# Reading a nanobody's interface with YwpF

Our binder covers a surface made mostly of strands, where leucines and other hydrophobic residues lie among charged and polar side chains. That surface belongs to YwpF, an uncharacterized protein from Bacillus subtilis.

The target: MKTFKLVDLNVERVDKEEQSIEQFPLIDGLIINKEDGENHWLIEALVQKEHLSFFEQLQNSQSEAKVFVTITKKSNRPAQLTAAVKNIVKLEESIQVLLYGQMVTRKQQGTETILESLVKEGYTGTKLIEAFKQKL

The starting nanobody: EVQLVESGGGVVQPGGSLRLSCAASGFSIEDIIMYWYRQAAGIERELIAYINVIGKGHYVDSVKGRFTISRDNSENTMYLQMNSLRAEDTGLYYCARLEFDDDDSNIRGRAENHWGQGTLVTVSS

Computed backbone of the complex, before any changes:
Amino acid sequence: MKTFKLVDLNVERVDKEEQSIEQFPLIDGLIINKEDGENHWLIEALVQKEHLSFFEQLQNSQSEAKVFVTITKKSNRPAQLTAAVKNIVKLEESIQVLLYGQMVTRKQQGTETILESLVKEGYTGTKLIEAFKQKL
Amino acid sequence: EVQLVESGGGVVQPGGSLRLSCAASGFSIEDIIMYWYRQAAGIERELIAYINVIGKGHYVDSVKGRFTISRDNSENTMYLQMNSLRAEDTGLYYCARLEFDDDDSNIRGRAENHWGQGTLVTVSS
């Protein structure tokens, strides 16, 4: 395993009426590469107790969420994961939240960018599919 | 065959010190999250401290500055150094590890599945 300092954590909201990303100030944080050949990563986040309901809702949904992490230095480019809340431990004024999932590859991110730009240009349906194939 | 054995408890006066030990067998304590809990009479077991994978300790406010969690990988043993003990620290102390199932994508805190006997700390004059 390889362990890195987690310096910023942003998590997708689960309510789905609007897409939004919420930032969680960290009291402390680690991100751990499992190095298991499956690209699994563990996030350990220590956050203020006021965030308990958010993480409990996410845990109870049993759904994965988009998670954006900044590793080592705040100036570094965020990485994206698809992860679920696996455990929440309460300490009087804070909570330890464990998230587990997989890092999203650069290829997957590039593909989404192409699709987003085509949709903004007005491509839909079969024309969108054809335009996307040409850009590959 | 995962086992955790607590030791080092005893009777001390207020202001005294004790060092608790949690000897692990059946797994390596290196690079795993581990926990100390305590249980006072008539109260549910409560988390008081944990040590993360890089050896950094985190504590509840009531013990912060007085207790220090640590581990010795060569002895496969976790420690809790307790200083400036108070009557409210009296209780049965347990250690636990973060549990993973081999085939499970879920991480669950299953400390209850590997509870030992605990070690009793009594702070009295």

Numbering runs sequentially along each chain, not by an antibody scheme. All structures and substitution effects here are computed, not measured. We build each design on the best so far, the reference, which changes only when I say so.

## 1. Position 30

We begin with E to R at position 30, in CDR1, where the glutamate has no lasting contact with the target. The predicted call: slightly better. Arginine finds no steady partner either, so contacts don't explain the gain. This becomes the reference.

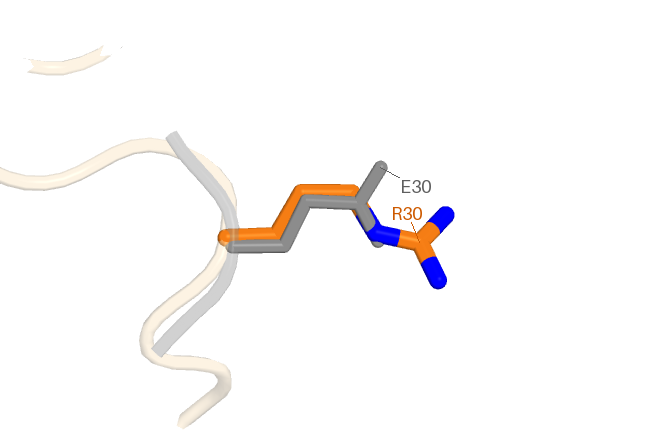
E to R at position 30, old side chain gray and new orange; target residues, blue in close-ups, are too distant to appear. Each close-up shows one of several predicted models, with close polar atoms joined by dashes; the description keeps to bonds found in a majority of the models.

## 2. Position 105

Next is S to N at position 105, in CDR3, where serine rests against target Y100. One would expect this variant to bind about as tightly as the reference. Asparagine loses that contact, while binder I107 gains a backbone hydrogen bond to target K86, perhaps compensating.

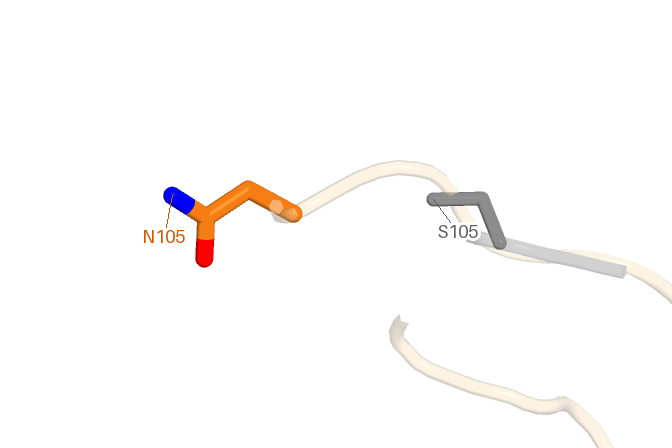
S to N at position 105, with the old binder overlaid on the new pose and no target residue nearby.

## 3. Position 107

Now take I to Y at position 107, where isoleucine touches target K86, N87 and L98. Carrying tyrosine, the binder is essentially unchanged in predicted binding. The new residue hydrogen-bonds to target H40 and K86 and reaches E64, Y100 and G101. Contacts with target E44 and L42 disappear elsewhere, possibly cancelling the benefit.

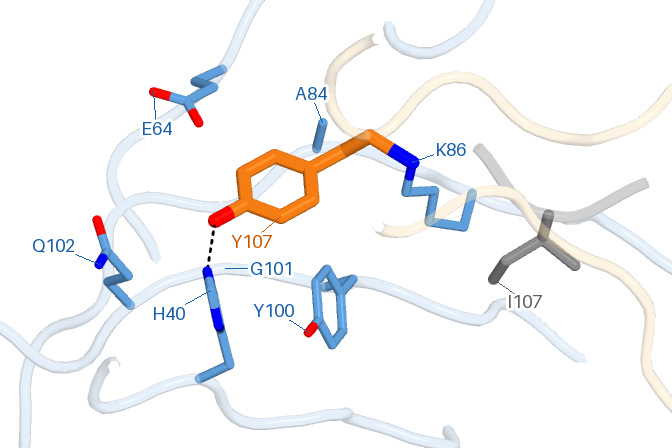
I to Y at position 107, overlaid in the new pose, with target H40, E64, K86 and Y100.

## 4. Positions 50 and 52

In CDR2, we combine Y to M at position 50 with N to F at position 52. The tyrosine hydrogen-bonds to target E44 and touches L91 and Q96; the asparagine meets target L30. Put simply, the pair is predicted to make the binder stick less tightly. No reliable pose emerges. Removing polar groups near target E44 may hurt, but we can't separate the substitutions.

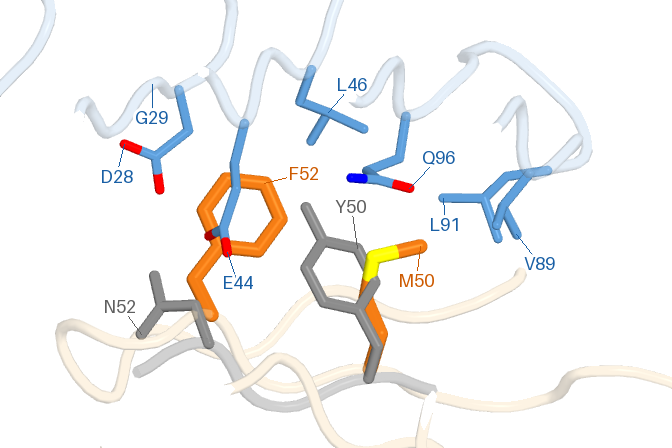
Y to M at position 50 and N to F at position 52, with target E44, L91 and Q96.

## 5. Positions 33 and 53

Consider I to K at position 33 with V to M at position 53. The isoleucine lies against target E44, the valine against target T3 and I32. Introducing both sharply decreases predicted affinity. Lysine might seem a natural partner for glutamate, but the binder's placement becomes uncertain. Either longer side chain could be crowding the interface.

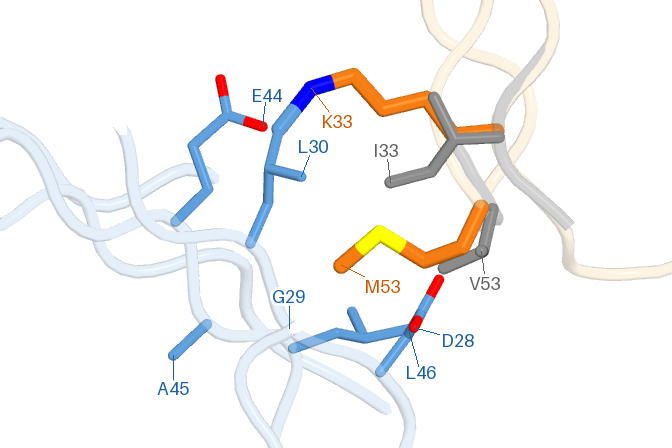
I to K at position 33 and V to M at position 53, overlaid in the new pose, with target L30, E44 and L46.

## 6. Position 100

Here we have F to Y at position 100 of the binder, whose ring touches L42 and the target's own Y100. The sequence containing tyrosine binds, as modelled, with much the same tightness. The ring keeps only L42, while binder D102 picks up target K34 and Y100. Other contacts fade, suggesting an even trade.

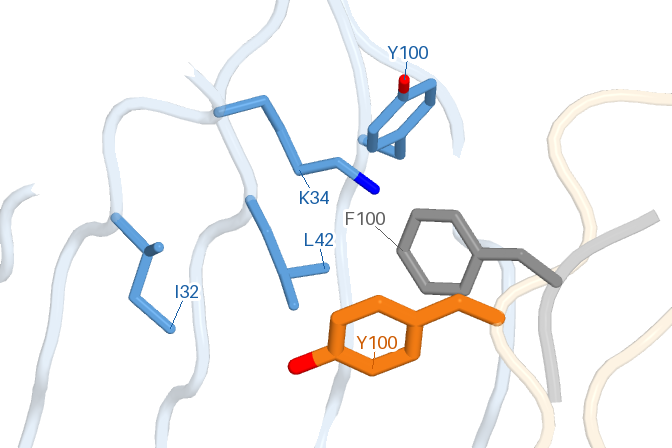
F to Y at position 100, with target I32, K34, L42 and Y100.

## 7. Position 58

What about H to I at position 58? This CDR2 histidine hydrogen-bonds to target D28 and leans on L46. The computed call: no real difference. Yet the pose changes, putting isoleucine against target E12, Q19, S20 and I21, so we can't conclude that it suits the original site.

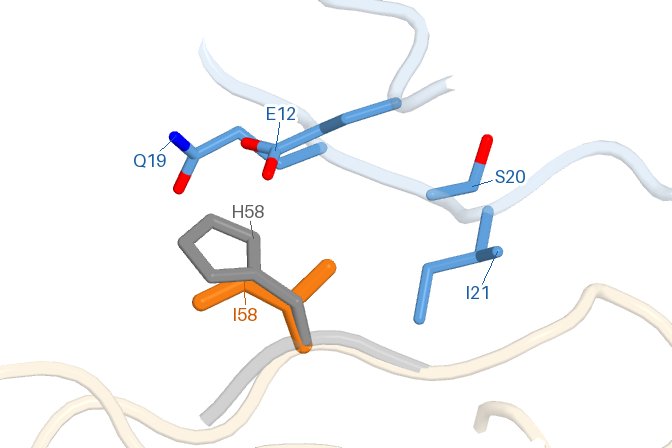
H to I at position 58, overlaid in the new pose, with target E12, Q19, S20 and I21.

## 8. Positions 58 and 110

This design pairs H to Y at position 58 with R to L at position 110. The histidine meets target D28 and L46; the arginine just grazes target N87. We would expect binding about as tight as the reference's. Tyrosine preserves the D28 hydrogen bond and L46 contact, and leucine still only grazes N87, which may be why little changes.

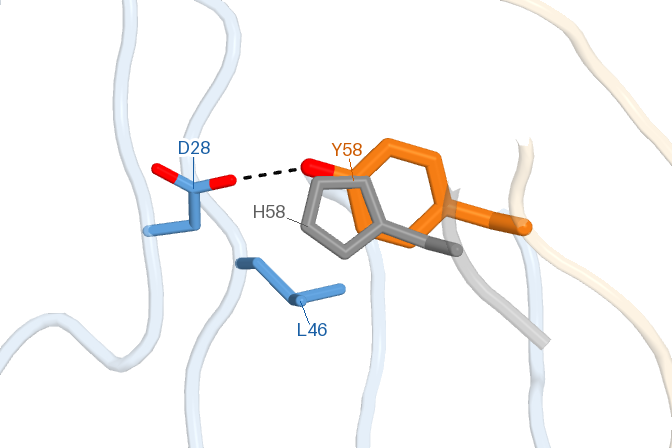
H to Y at position 58, with target D28 and L46.

## 9. Position 110

Now comes R to P at position 110, replacing that same arginine beside target N87. With proline, the binder is improved in predicted binding, and we have a new reference. Proline settles against target V89, and binder D104 gains a salt bridge to target K34. The compact ring plausibly suits that hydrophobic spot while restricting CDR3's shape.

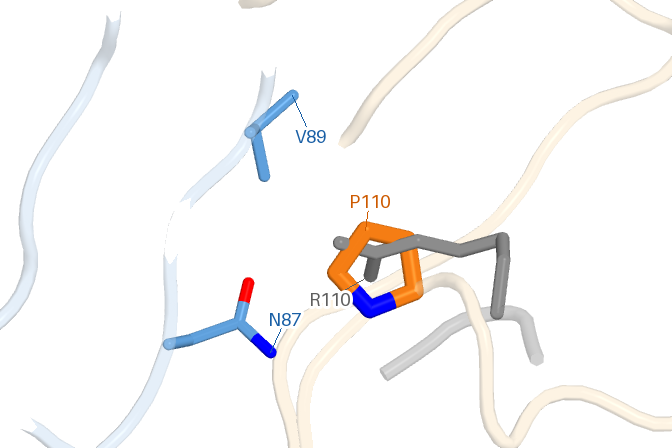
R to P at position 110, with target N87 and V89.

## 10. Positions 33 and 105

We turn to I to N at position 33 with S to M at position 105. The isoleucine touches target E44, while the serine now only brushes target H40 and Y100. Simply put, this binder is predicted to stick more tightly, and both substitutions enter the reference. Asparagine hydrogen-bonds to E44, and methionine lies against Y100. An amide suits a carboxylate and methionine suits an aromatic ring, but this design alone can't divide the credit.

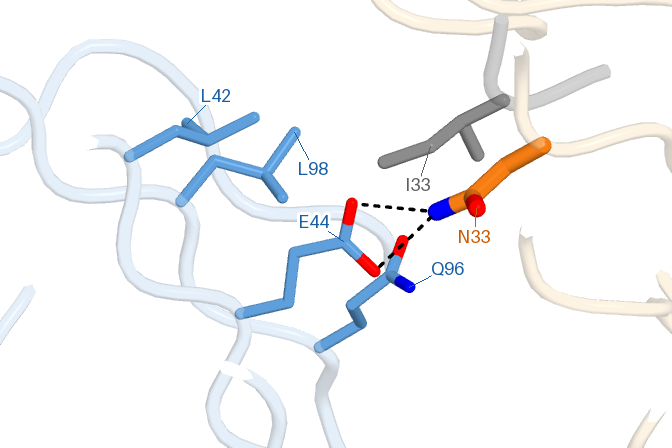
I to N at position 33, with target L42, E44, Q96 and L98.

## 11. Position 109

Take G to S at position 109, where glycine skims target N87. Introducing serine greatly decreases computed affinity. It skims N87 too, but neighbouring binder P110 loses target V89. Glycine may permit a backbone shape that holds the proline in place.

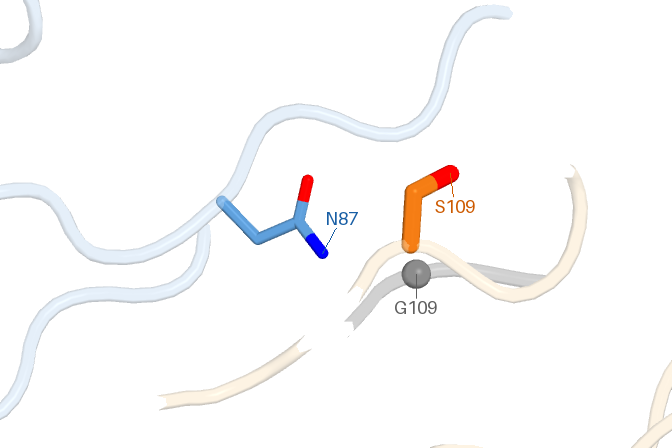
G to S at position 109, with target N87.

## 12. Position 105

Next is M to R at position 105, where methionine rests on target Y100. The sequence containing arginine is predicted to bind more loosely. It gains a salt bridge to target E38 and a backbone hydrogen bond to K86, but leaves Y100, and binder I107 leaves target L98. Those polar gains apparently don't repay the lost packing.

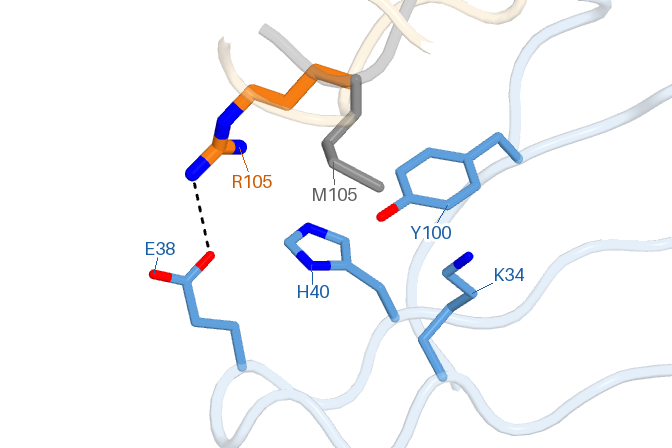
M to R at position 105, with target K34, E38, H40 and Y100.

## 13. Position 31

In CDR1, we have D to E at position 31, where aspartate scarcely reaches target M1. The predicted call: worse. Glutamate keeps the charge and the faint contact. Binder V60 loses target L91, but nothing local explains the result.

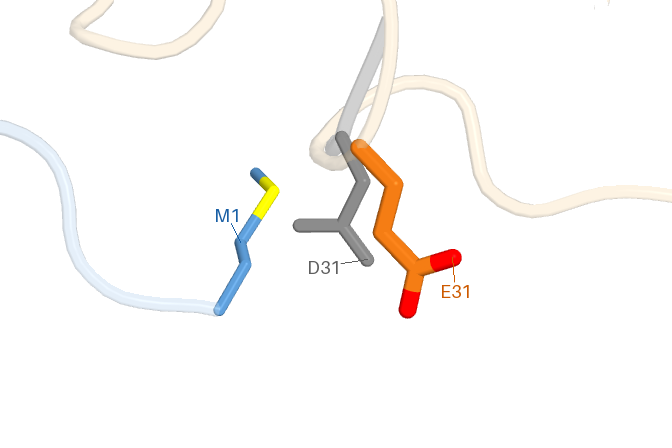
D to E at position 31, with target M1.

## 14. Position 31

Now try D to I at position 31, replacing the same aspartate near target M1. One would expect this variant to bind far more weakly than the reference. There is no dependable pose to inspect. Since glutamate also falls short, both aspartate's length and its polarity may matter.

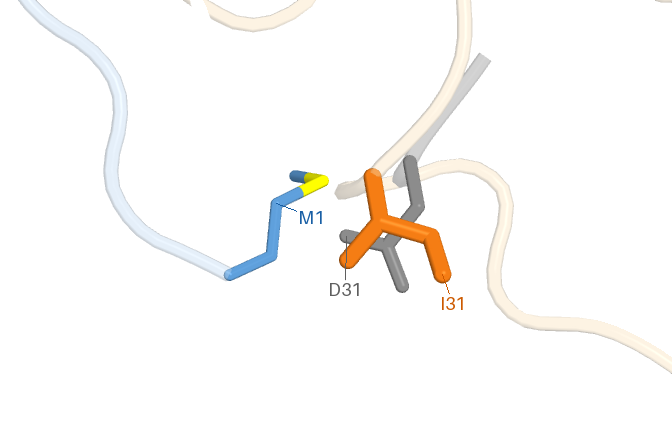
D to I at position 31, with target M1.

## 15. Position 110

Consider P to L at position 110, where proline sits against target V89. Carrying leucine, the binder is severely impaired in predicted binding, and its pose is uncertain. Leucine also misses V89 in design 8, so proline's constrained shape probably matters more than hydrophobicity alone.

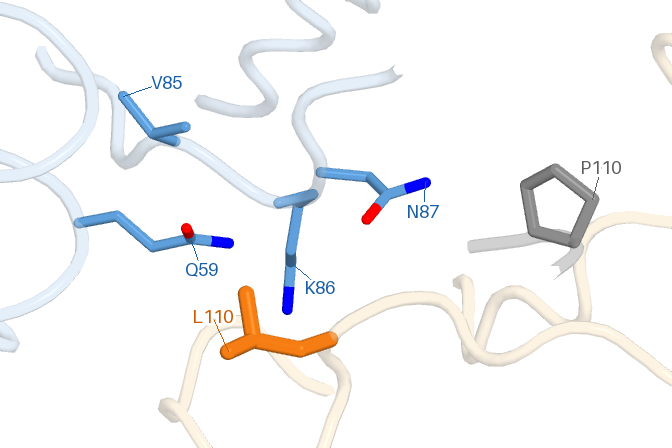
P to L at position 110, overlaid in the new pose, with target Q59, V85, K86 and N87.

## 16. Position 33

Here is N to I at position 33, where asparagine hydrogen-bonds to target E44. In plain terms, the modelled binder sticks less tightly. Isoleucine touches E44 but cannot donate that bond, and binder Y50 regaining its own bond to E44 seems insufficient. With binder M105 retained, this isolates a benefit from asparagine.

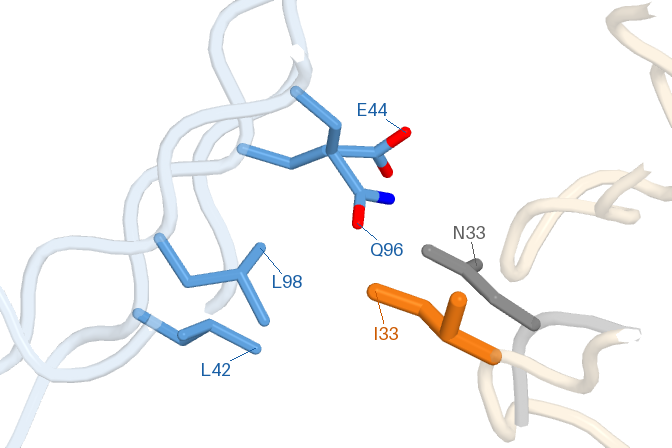
N to I at position 33, with target L42, E44, Q96 and L98.

## 17. Position 53

Next comes V to Q at position 53, where valine now touches target M1. Introducing glutamine steeply lowers predicted affinity, leaving no trustworthy pose. A short, branched hydrophobic residue may fit best, which would also agree with the methionine in design 5.

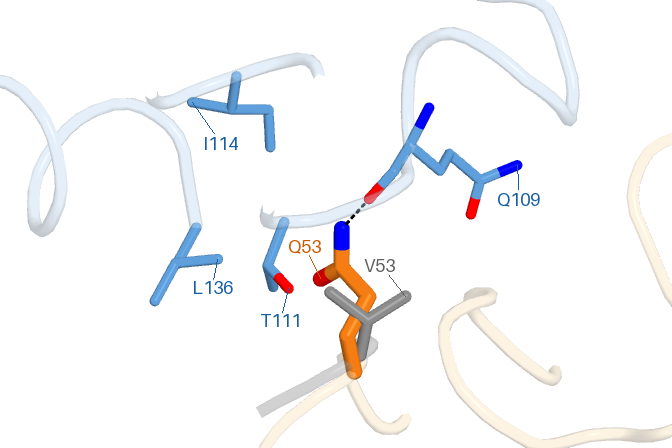
V to Q at position 53, overlaid in the new pose, with target Q109, T111, I114 and L136.

## 18. Positions 33 and 105

We combine N to I at position 33 with M to N at position 105, whose old partners are target E44 and Y100, respectively. The sequence containing both is expected to bind more loosely. Isoleucine touches target E44 and L98, while the new asparagine hydrogen-bonds to target H40. Isoleucine alone is unfavorable in design 16, so position 105's share is unclear.

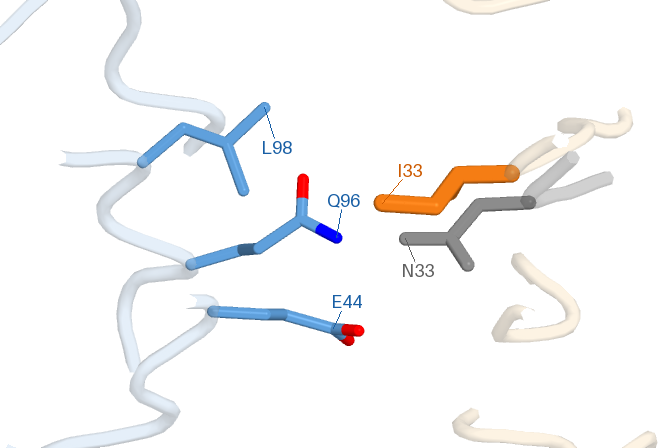
N to I at position 33, with target E44, Q96 and L98.

## 19. Position 52

Take N to Y at position 52, where asparagine lies against target L30. The computed call: far worse. The binder cannot be placed with confidence. An aromatic ring may be too bulky here, as phenylalanine may be in design 4.

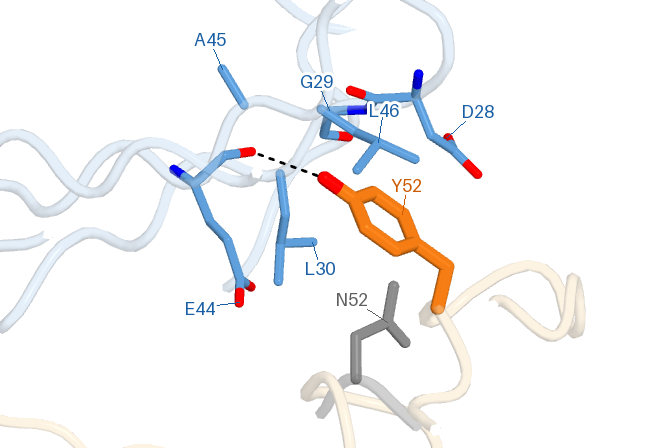
N to Y at position 52, with target D28, L30, E44 and L46.

## What this target wants

Our best is design 10, carrying R30, N33, M105 and P110. Its predicted binding is far better than the starting nanobody's, with moderate confidence in the interface.

Its sequence: EVQLVESGGGVVQPGGSLRLSCAASGFSIRDINMYWYRQAAGIERELIAYINVIGKGHYVDSVKGRFTISRDNSENTMYLQMNSLRAEDTGLYYCARLEFDDDDMNIRGPAENHWGQGTLVTVSS

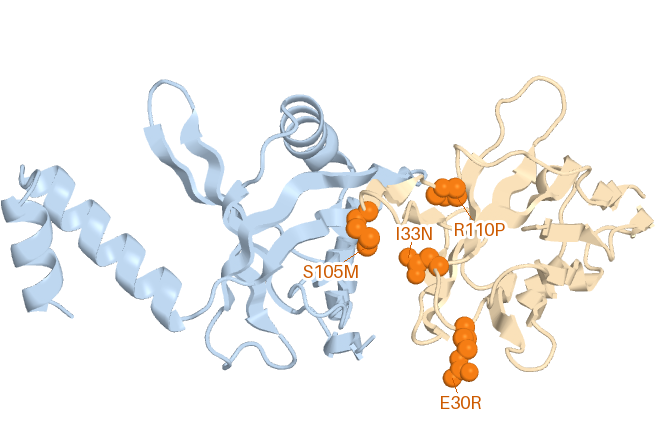
The final complex, target pale blue and binder pale orange, with substituted side chains as orange spheres.

The predictions favor a small hydrogen-bond donor at binder position 33, facing target E44, and proline at 110, against target V89, with glycine before it. At 105, they prefer methionine on target Y100 to arginine. They also favor keeping binder D31, a compact N52 on target L30, and a short hydrophobic V53.

Around these, binder Y35 hydrogen-bonds to target Q96, binder K56 and H58 engage target D28, binder L47, Y50 and V60 cover target L91, and binder I107 meets target L98, though these preferences are less well established.

The predictions argue against aromatic bulk at 52, longer side chains at 53, and trading CDR3's hydrophobic packing for extra polar contacts.